Substitutions at a nanobody interface with an archaeal DUF59 protein

The target is a DUF59 domain-containing protein from Archaea: MSRKKRDYAARNLARILKERTDPHGYPMNDEGIVRRLTISDEGDVKMWLKPKMAHCPCCLHDMLLLKEEIGSQRGVSSVKFKIVDIPGSEEWDAALS

The starting nanobody, numbered sequentially along the chain rather than by an antibody scheme: QVQLQESGGGLVQAGGSLRLSCAASEHAFDLLAGGWFRQAPGKEREFVAAINWSGGRTYYADSVKGRFTISRDNAKRTQYLQMSSLKPEDTAVYYCAASPSVGLSTRESEYDYWGQGTQVTVSS

Computed backbone of the complex, before any changes:
Amino acid sequence: MSRKKRDYAARNLARILKERTDPHGYPMNDEGIVRRLTISDEGDVKMWLKPKMAHCPCCLHDMLLLKEEIGSQRGVSSVKFKIVDIPGSEEWDAALS
Amino acid sequence: QVQLQESGGGLVQAGGSLRLSCAASEHAFDLLAGGWFRQAPGKEREFVAAINWSGGRTYYADSVKGRFTISRDNAKRTQYLQMSSLKPEDTAVYYCAASPSVGLSTRESEYDYWGQGTQVTVSS
Repeated sequence: MSRKKRDYAARNLARILKERTDPHGYPMNDEGIVRRLTISDEGDVKMWLKPKMAHCPCCLHDMLLLKEEIGSQRGVSSVKFKIVDIPGSEEWDAALS
Repeated sequence: QVQLQESGGGLVQAGGSLRLSCAASEHAFDLLAGGWFRQAPGKEREFVAAINWSGGRTYYADSVKGRFTISRDNAKRTQYLQMSSLKPEDTAVYYCAASPSVGLSTRESEYDYWGQGTQVTVSS
């Protein structure tokens, strides 16, 4: 049961990220933006993200849309983003929580 | 947890070729970076090759560059190491590895998931 759930989540996440670009045209499946990704047996997704710019409202909005899209997928129970490697990451984390 | 299983090892003559396969137990593998390491008798385990999660970028140890090719097929939940122009010095146990840090890394500590290893023996 849980193995099938994570497998659905992983396939859906791979599909979404494969062709997605950020608002500046950078591919999401490039390690420049998504730095780390884990999925628990229960379908809890955690993603570590590095925005290309520290002050980018359109990038933040896009990440909110991405979070909602991932959260709607079969196999996904929850989505948590962690912003890394920029100044002000705590403010981003709060806005994306 | 993602489980990794190597296959394709064996005995081969110097100058020969061999393809190692690493099968993953689930599609969570599609979201992991991949790597190959090896350990010769009496030596520390060393980096061989890395591939990022999409397969778009690769990196090789100097000792195998130009002779080995890492690749992946996420539809089959598998990564590969194509070894060519094999030398007796390539004799080792080869380990498949994977990392939730999705980029390239040569550091063993970045890899969370490991296979049990497959023996490659290159005779002169």

All structures and binding outcomes here come from computation, and none has been measured.

1. D112N removes the charge from the nanobody's Asp112, a CDR3 residue that forms a salt bridge with Arg36 on a strand of the target. Predicted binding is weaker. Asn112 has nearly the same shape as the aspartate but only grazes Arg36. The loss of charge pairing is the likely cost, since a neutral amide attracts a guanidinium group much less than a carboxylate does. The starting design remains the current lead.

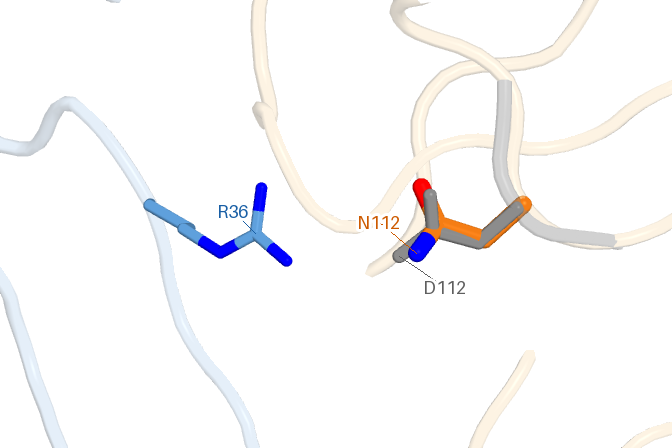
D112N beside target Arg36, with the old side chain in gray, the new one in orange and target residues in blue. Dashes in these pictures mark polar contacts in a single prediction; only those that persist from model to model count as bonds in the text.

2. S101T adds a methyl group to Ser101 in CDR3, which hydrogen bonds to the same target arginine, Arg36. The substitution is computed to be unfavorable. Thr101 still has a hydroxyl, but the hydrogen bond is gone and the residue makes only glancing contact with the target's Arg35 and Arg36. Branching at the beta carbon may keep the hydroxyl from turning toward its partner. The nanobody keeps Ser101.

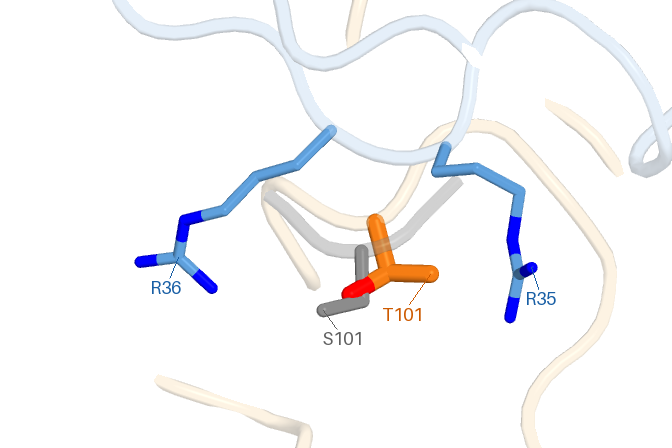
S101T with target residues Arg35 and Arg36.

3. L31V shortens Leu31 in CDR1, whose side chain lies in a hydrophobic patch formed by the target's helical Ala10, Leu13 and Ala14 and its strand residue Leu37. This is expected to reduce affinity. Val31 still touches Ala14 and Leu37 but no longer reaches Ala10 or Leu13, and elsewhere the nanobody's Ser101 loses its hydrogen bond to target Arg36. Valine is just as nonpolar in character, so the problem is probably an underfilled patch. Leucine stays.

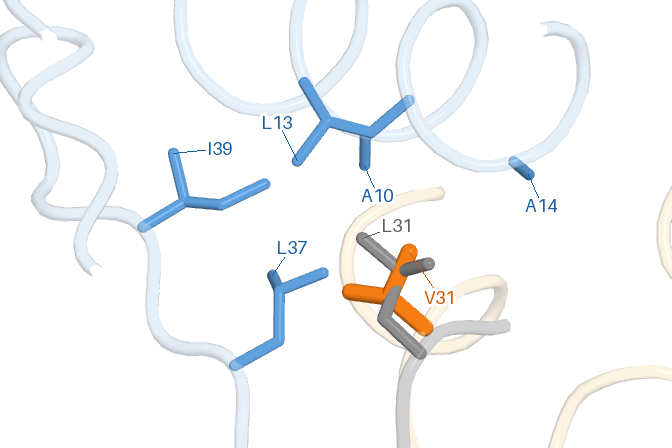
L31V among target residues Ala10, Leu13, Ala14, Leu37 and Ile39.

4. S54T puts a methyl group on Ser54 in CDR2, which only brushes Asn29 in a target loop. Predicted binding is improved. Thr54 now rests against Asn29, so the extra carbon seems to close a small gap while leaving the position polar. Unlike Ser101, this serine had no hydrogen bond to the target to lose, which may be why the same substitution fares differently here. This variant becomes the current lead.

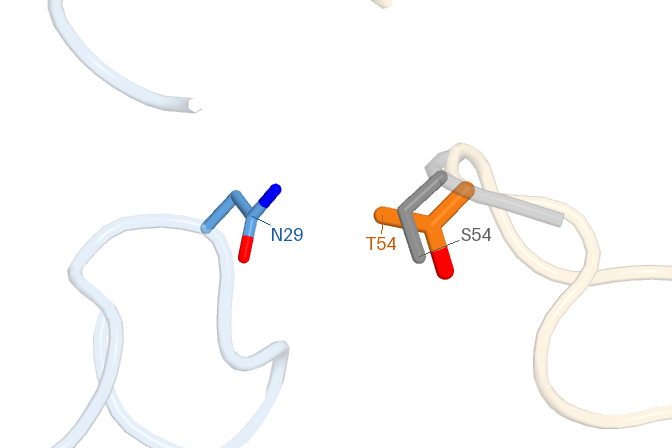
S54T next to target Asn29.

5. V102D places a carboxylate at Val102 in CDR3. In the current lead, this valine lies against the target's Glu31 and Arg35, and its backbone hydrogen bonds to the backbone of Arg35. Predicted binding is much weaker. Asp102 retains the backbone bond but loses the side-chain packing. CDR2 is disturbed too: although Thr54 gains a hydrogen bond to target Asp30, Asn52 loses its hydrogen bond to target Glu31, Arg57 loses its salt bridge to that glutamate, and Trp53 comes away from target Val34. A plausible reading is that the new negative charge repels Glu31 and unsettles the interactions around it. Val102 is retained.

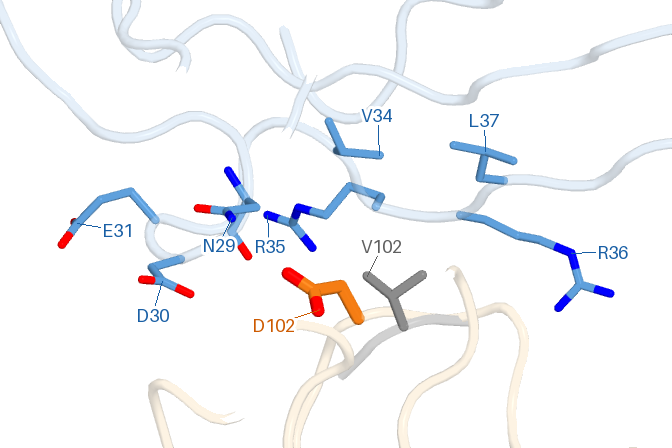
V102D with target Asn29, Asp30, Glu31 and the stretch from Val34 to Leu37.

6. S101N exchanges the hydroxyl of the nanobody's Ser101, hydrogen bonded to target Arg36, for an amide. The substitution is expected to enhance affinity. Asn101 also hydrogen bonds to Arg36, so the contacts alone do not account for the gain. Its longer side chain, which lacks threonine's beta branch, may offer an oxygen to the arginine at a more comfortable distance or angle. The current lead now carries S54T and S101N.

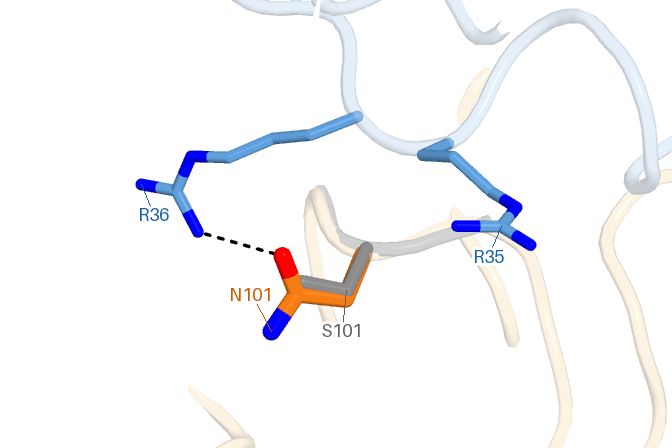
S101N with target residues Arg35 and Arg36.

7. V102K introduces a long, positively charged side chain at CDR3 Val102, where the valine contacts the target's Glu31 and Arg35 and pairs with the Arg35 backbone. Predicted binding is reduced. Lys102 preserves all of these contacts and also reaches target Val34, which the nanobody's Trp53 gives up while gaining Ala14. The lysine forms no salt bridge with Glu31, so it may pay for partly burying a charge near Arg35 with little in return. Taken with the aspartate result, this suggests that a compact, uncharged residue suits the position, and valine stays.

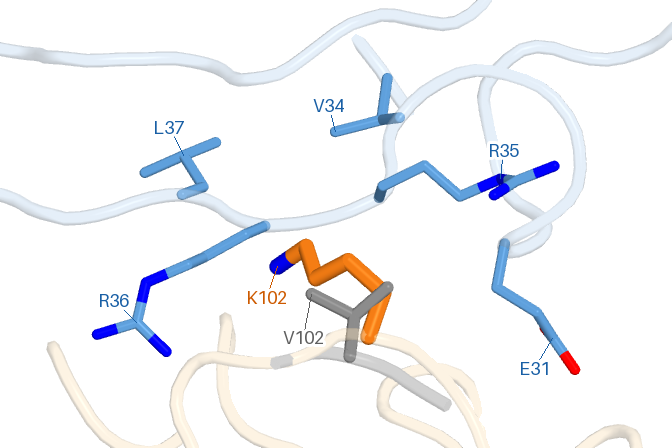
V102K among target residues Glu31, Val34, Arg35, Arg36 and Leu37.

8. G103P stiffens CDR3 at Gly103, which has only marginal contact with target Glu31. The change is expected to hurt binding. Pro103 gains packing against target Arg35, and a few other contacts appear. In CDR2, however, Asn52 loses its hydrogen bond to target Glu31, and Trp53 loses both its bond to the target's Asn29 backbone and its contact with Val34. Proline allows far fewer backbone conformations than glycine, and the constraint may alter how the two loops sit together on the target. The current lead keeps its glycine.

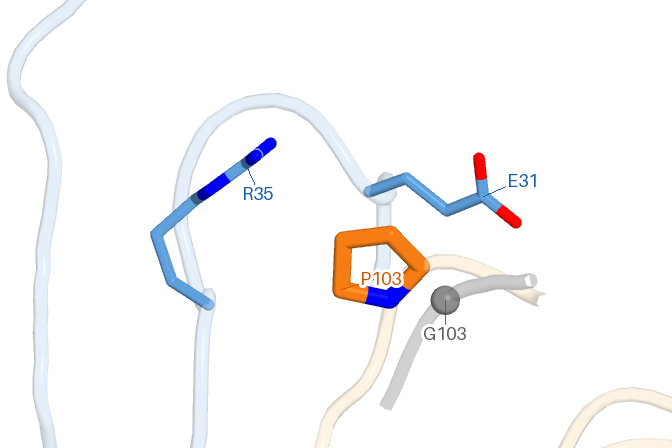
G103P with target residues Glu31 and Arg35.

9. E26D trims one methylene from Glu26 in CDR1, which forms a salt bridge with the target's helical Arg6 while lying close to the like-charged Asp7. Predicted binding is essentially unchanged. Asp26 keeps the salt bridge, remains near Asp7 and now packs against it. With the same attraction and the same repulsion present in both variants, side-chain length seems to matter little here. The current lead continues with Glu26.

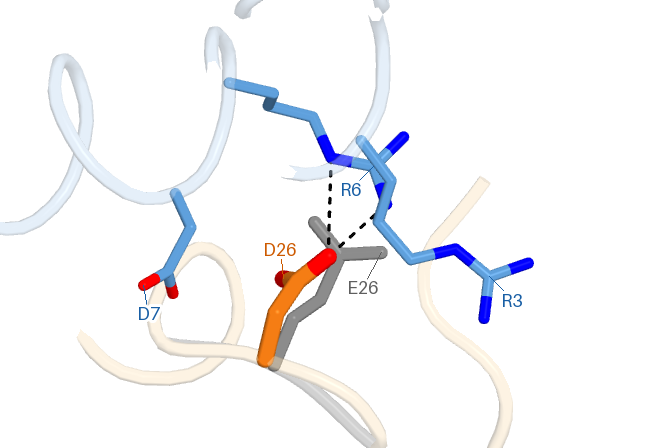
E26D near target residues Arg3, Arg6 and Asp7.

10. W53L replaces Trp53 in CDR2 with a smaller, aliphatic residue. The tryptophan spans the target's helical Leu17 and its loop residues Asn29 and Val34, and hydrogen bonds to the Asn29 backbone. This is computed to be strongly unfavorable. Leu53 touches only Asn29, and the nanobody's Asn52, Arg57 and Val102 each lose an interaction with target Glu31. Leucine has neither the breadth of an indole nor its NH donor. The spread of the losses suggests that the tryptophan also helps seat its neighbors, and it is kept.

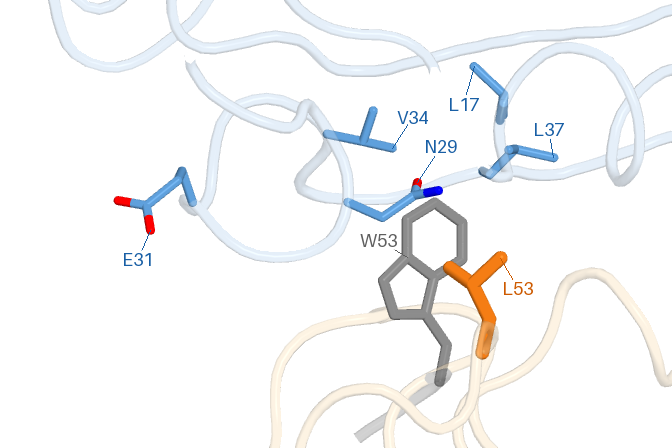
W53L with target residues Leu17, Asn29, Glu31, Val34 and Leu37.

11. L31Y brings an aromatic ring to CDR1 Leu31, in the patch lined by the target's Ala10, Leu13, Ala14 and Leu37. Predicted binding is sharply reduced. Tyr31 touches all four residues, adds Ile39, and hydrogen bonds to the backbone of Ala10 and Ala14, so the contacts do not explain the outcome. One possibility is that the rigid ring crowds a site that leucine already fills, while pushing a hydroxyl into largely nonpolar surroundings. The current lead is unaltered.

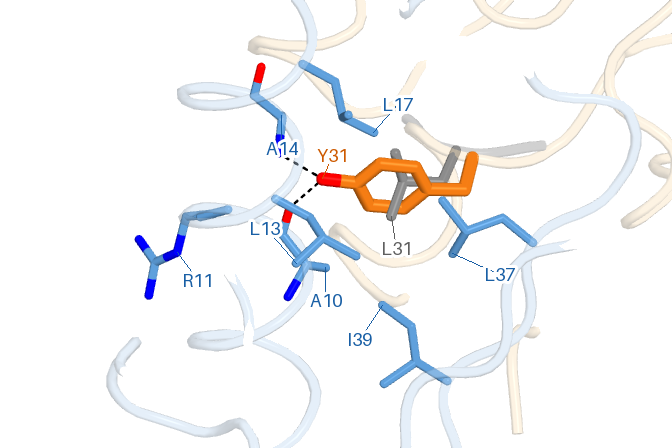
L31Y with target residues Ala10, Arg11, Leu13, Ala14, Leu17, Leu37 and Ile39.

12. L31E puts a negative charge in place of the nanobody's Leu31, the residue covering target Ala10, Leu13, Ala14 and Leu37. The variant is expected to have lower affinity. The nanobody shifts on the target, and its new glutamate leaves the three helical residues to form a salt bridge with Arg6, pack against Leu37 and Thr38, and hydrogen bond to the Ile39 backbone. The nanobody's Asp30 also pairs with Arg6, but its Glu26 loses that partner and its His27 loses both packing and a backbone hydrogen bond with target Asp7. The carboxylate appears to avoid the hydrophobic patch at the expense of the original CDR1 arrangement. Leu31 remains in place.

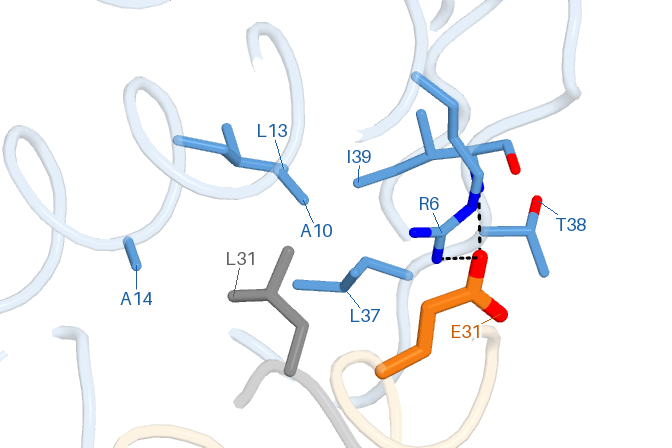
L31E with target residues Arg6, Ala10, Leu13, Ala14, Leu37, Thr38 and Ile39.

13. N52Q lengthens Asn52 in CDR2 by one methylene. The asparagine lies against target Glu31 and hydrogen bonds to it. Predicted binding is far weaker. The variant cannot be placed on the target with confidence, so there are no reliable new contacts to interpret. Because the amide is conserved, a strict requirement for length is a reasonable guess, but the cause is uncertain. Asn52 stays.

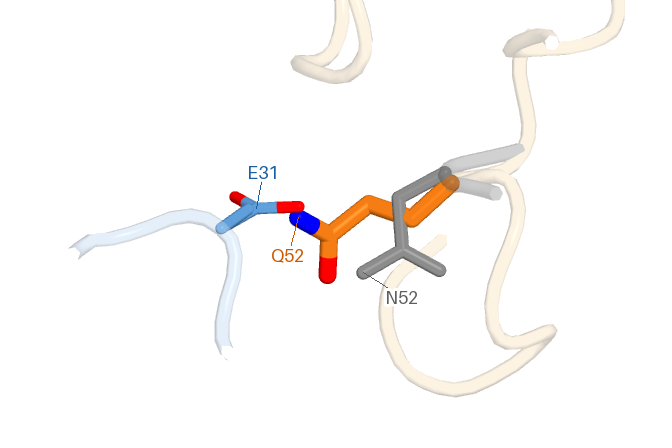
N52Q beside target Glu31, with the variant laid onto the earlier design's pose.

14. P100W swaps Pro100 in CDR3 for a large aromatic residue. The proline rests on the target's Arg36 and Thr38 and shares a backbone hydrogen bond with Leu37. The substitution is computed to be unfavorable. Trp100 holds all of those interactions and adds packing on Leu37, so no lost contact accounts for the result. Proline may help by holding CDR3 in the shape needed to pair with the target strand, something extra bulk would not replace. It is retained.

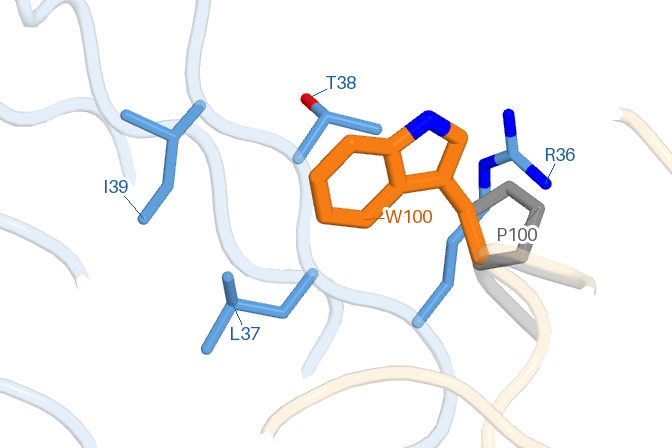
P100W along target residues Arg36, Leu37, Thr38 and Ile39.

15. A28Y enlarges Ala28 in CDR1, which makes only faint contact with the target's Arg6, Asp7 and Ala10. Predicted binding is stronger. Tyr28 packs against Arg6 on the helix and Thr38 and Ile39 on the strand, and hydrogen bonds to the Ile39 backbone. The ring probably occupies space that alanine left empty, bridging the two elements and finding a partner for its hydroxyl without displacing existing contacts. A28Y joins S54T and S101N in the current lead.

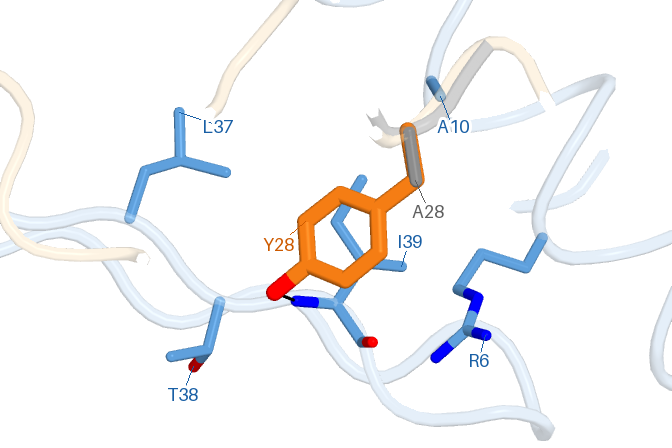
A28Y with target residues Arg6, Ala10, Leu37, Thr38 and Ile39.

16. L31Y is now made with Tyr28 present nearby in CDR1, while Leu31 still sits against the target's Ala10, Leu13, Ala14 and Leu37. It is expected to hurt binding substantially. As before, Tyr31 keeps those contacts, reaches Ile39 and hydrogen bonds to the Ala10 and Ala14 backbone. This time the nanobody's Tyr28 loses its bond to target Ile39, and Trp53 loses contact with target Leu17. Those losses fit the idea of crowding, though they cannot be the whole explanation, since the substitution also fared poorly without them. Leucine is kept.

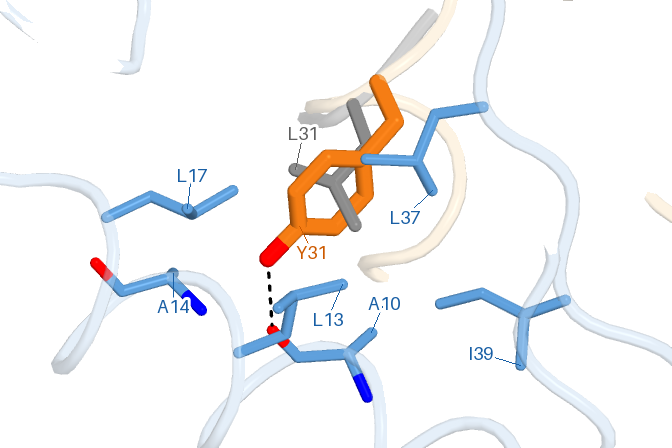
L31Y in the Tyr28 background, with target residues Ala10, Leu13, Ala14, Leu17, Leu37 and Ile39.

The best design overall combines A28Y, S54T and S101N. Its interface is confidently modelled, and its predicted binding is much stronger than that of the starting nanobody.

Its sequence is: QVQLQESGGGLVQAGGSLRLSCAASEHYFDLLAGGWFRQAPGKEREFVAAINWTGGRTYYADSVKGRFTISRDNAKRTQYLQMSSLKPEDTAVYYCAASPNVGLSTRESEYDYWGQGTQVTVSS

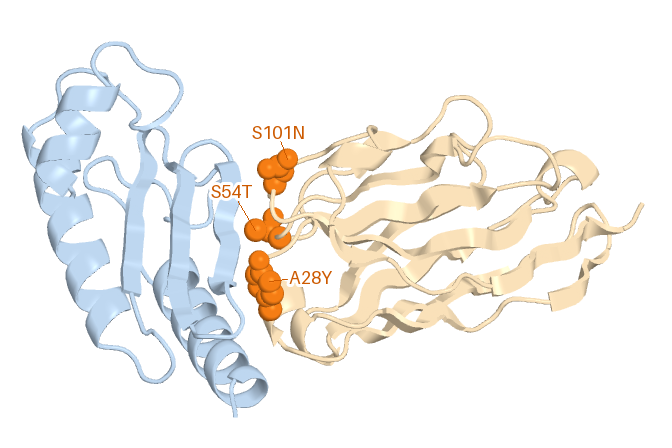
The whole final complex, with the target in pale blue, the nanobody in pale orange and the side chains that differ from the start as orange spheres.

For this target, the predictions favor a binder that fits its nonpolar surfaces closely and satisfies the charges around them. In CDR1, that means a medium-sized aliphatic leucine at position 31 for the target's Ala10, Leu13, Ala14 and Leu37, and a tyrosine at 28 reaching from Arg6 to Ile39. Either acidic residue serves at 26, opposite target Arg6. In CDR2, the broad ring of Trp53 and the small Thr54 meet the target's Asn29, while the short amide of Asn52 and the positive charge of Arg57 engage its Glu31. In CDR3, the predictions favor Pro100 and a compact, nonpolar Val102 pairing with the target strand, followed by a flexible Gly103, with a hydrogen-bonding Asn101 and an acidic residue at 112 for target Arg36.

They disfavor shrinking, enlarging or charging the binder's Leu31, giving up the indole at 53, lengthening Asn52 and placing either charge at 102. Tryptophan at 100, threonine at 101, proline at 103 and a neutral amide at 112 are also best avoided. The predicted gains come from filling out lightly engaged positions and adjusting one polar contact, whereas extra contacts at sites that are already well fitted bring no predicted benefit.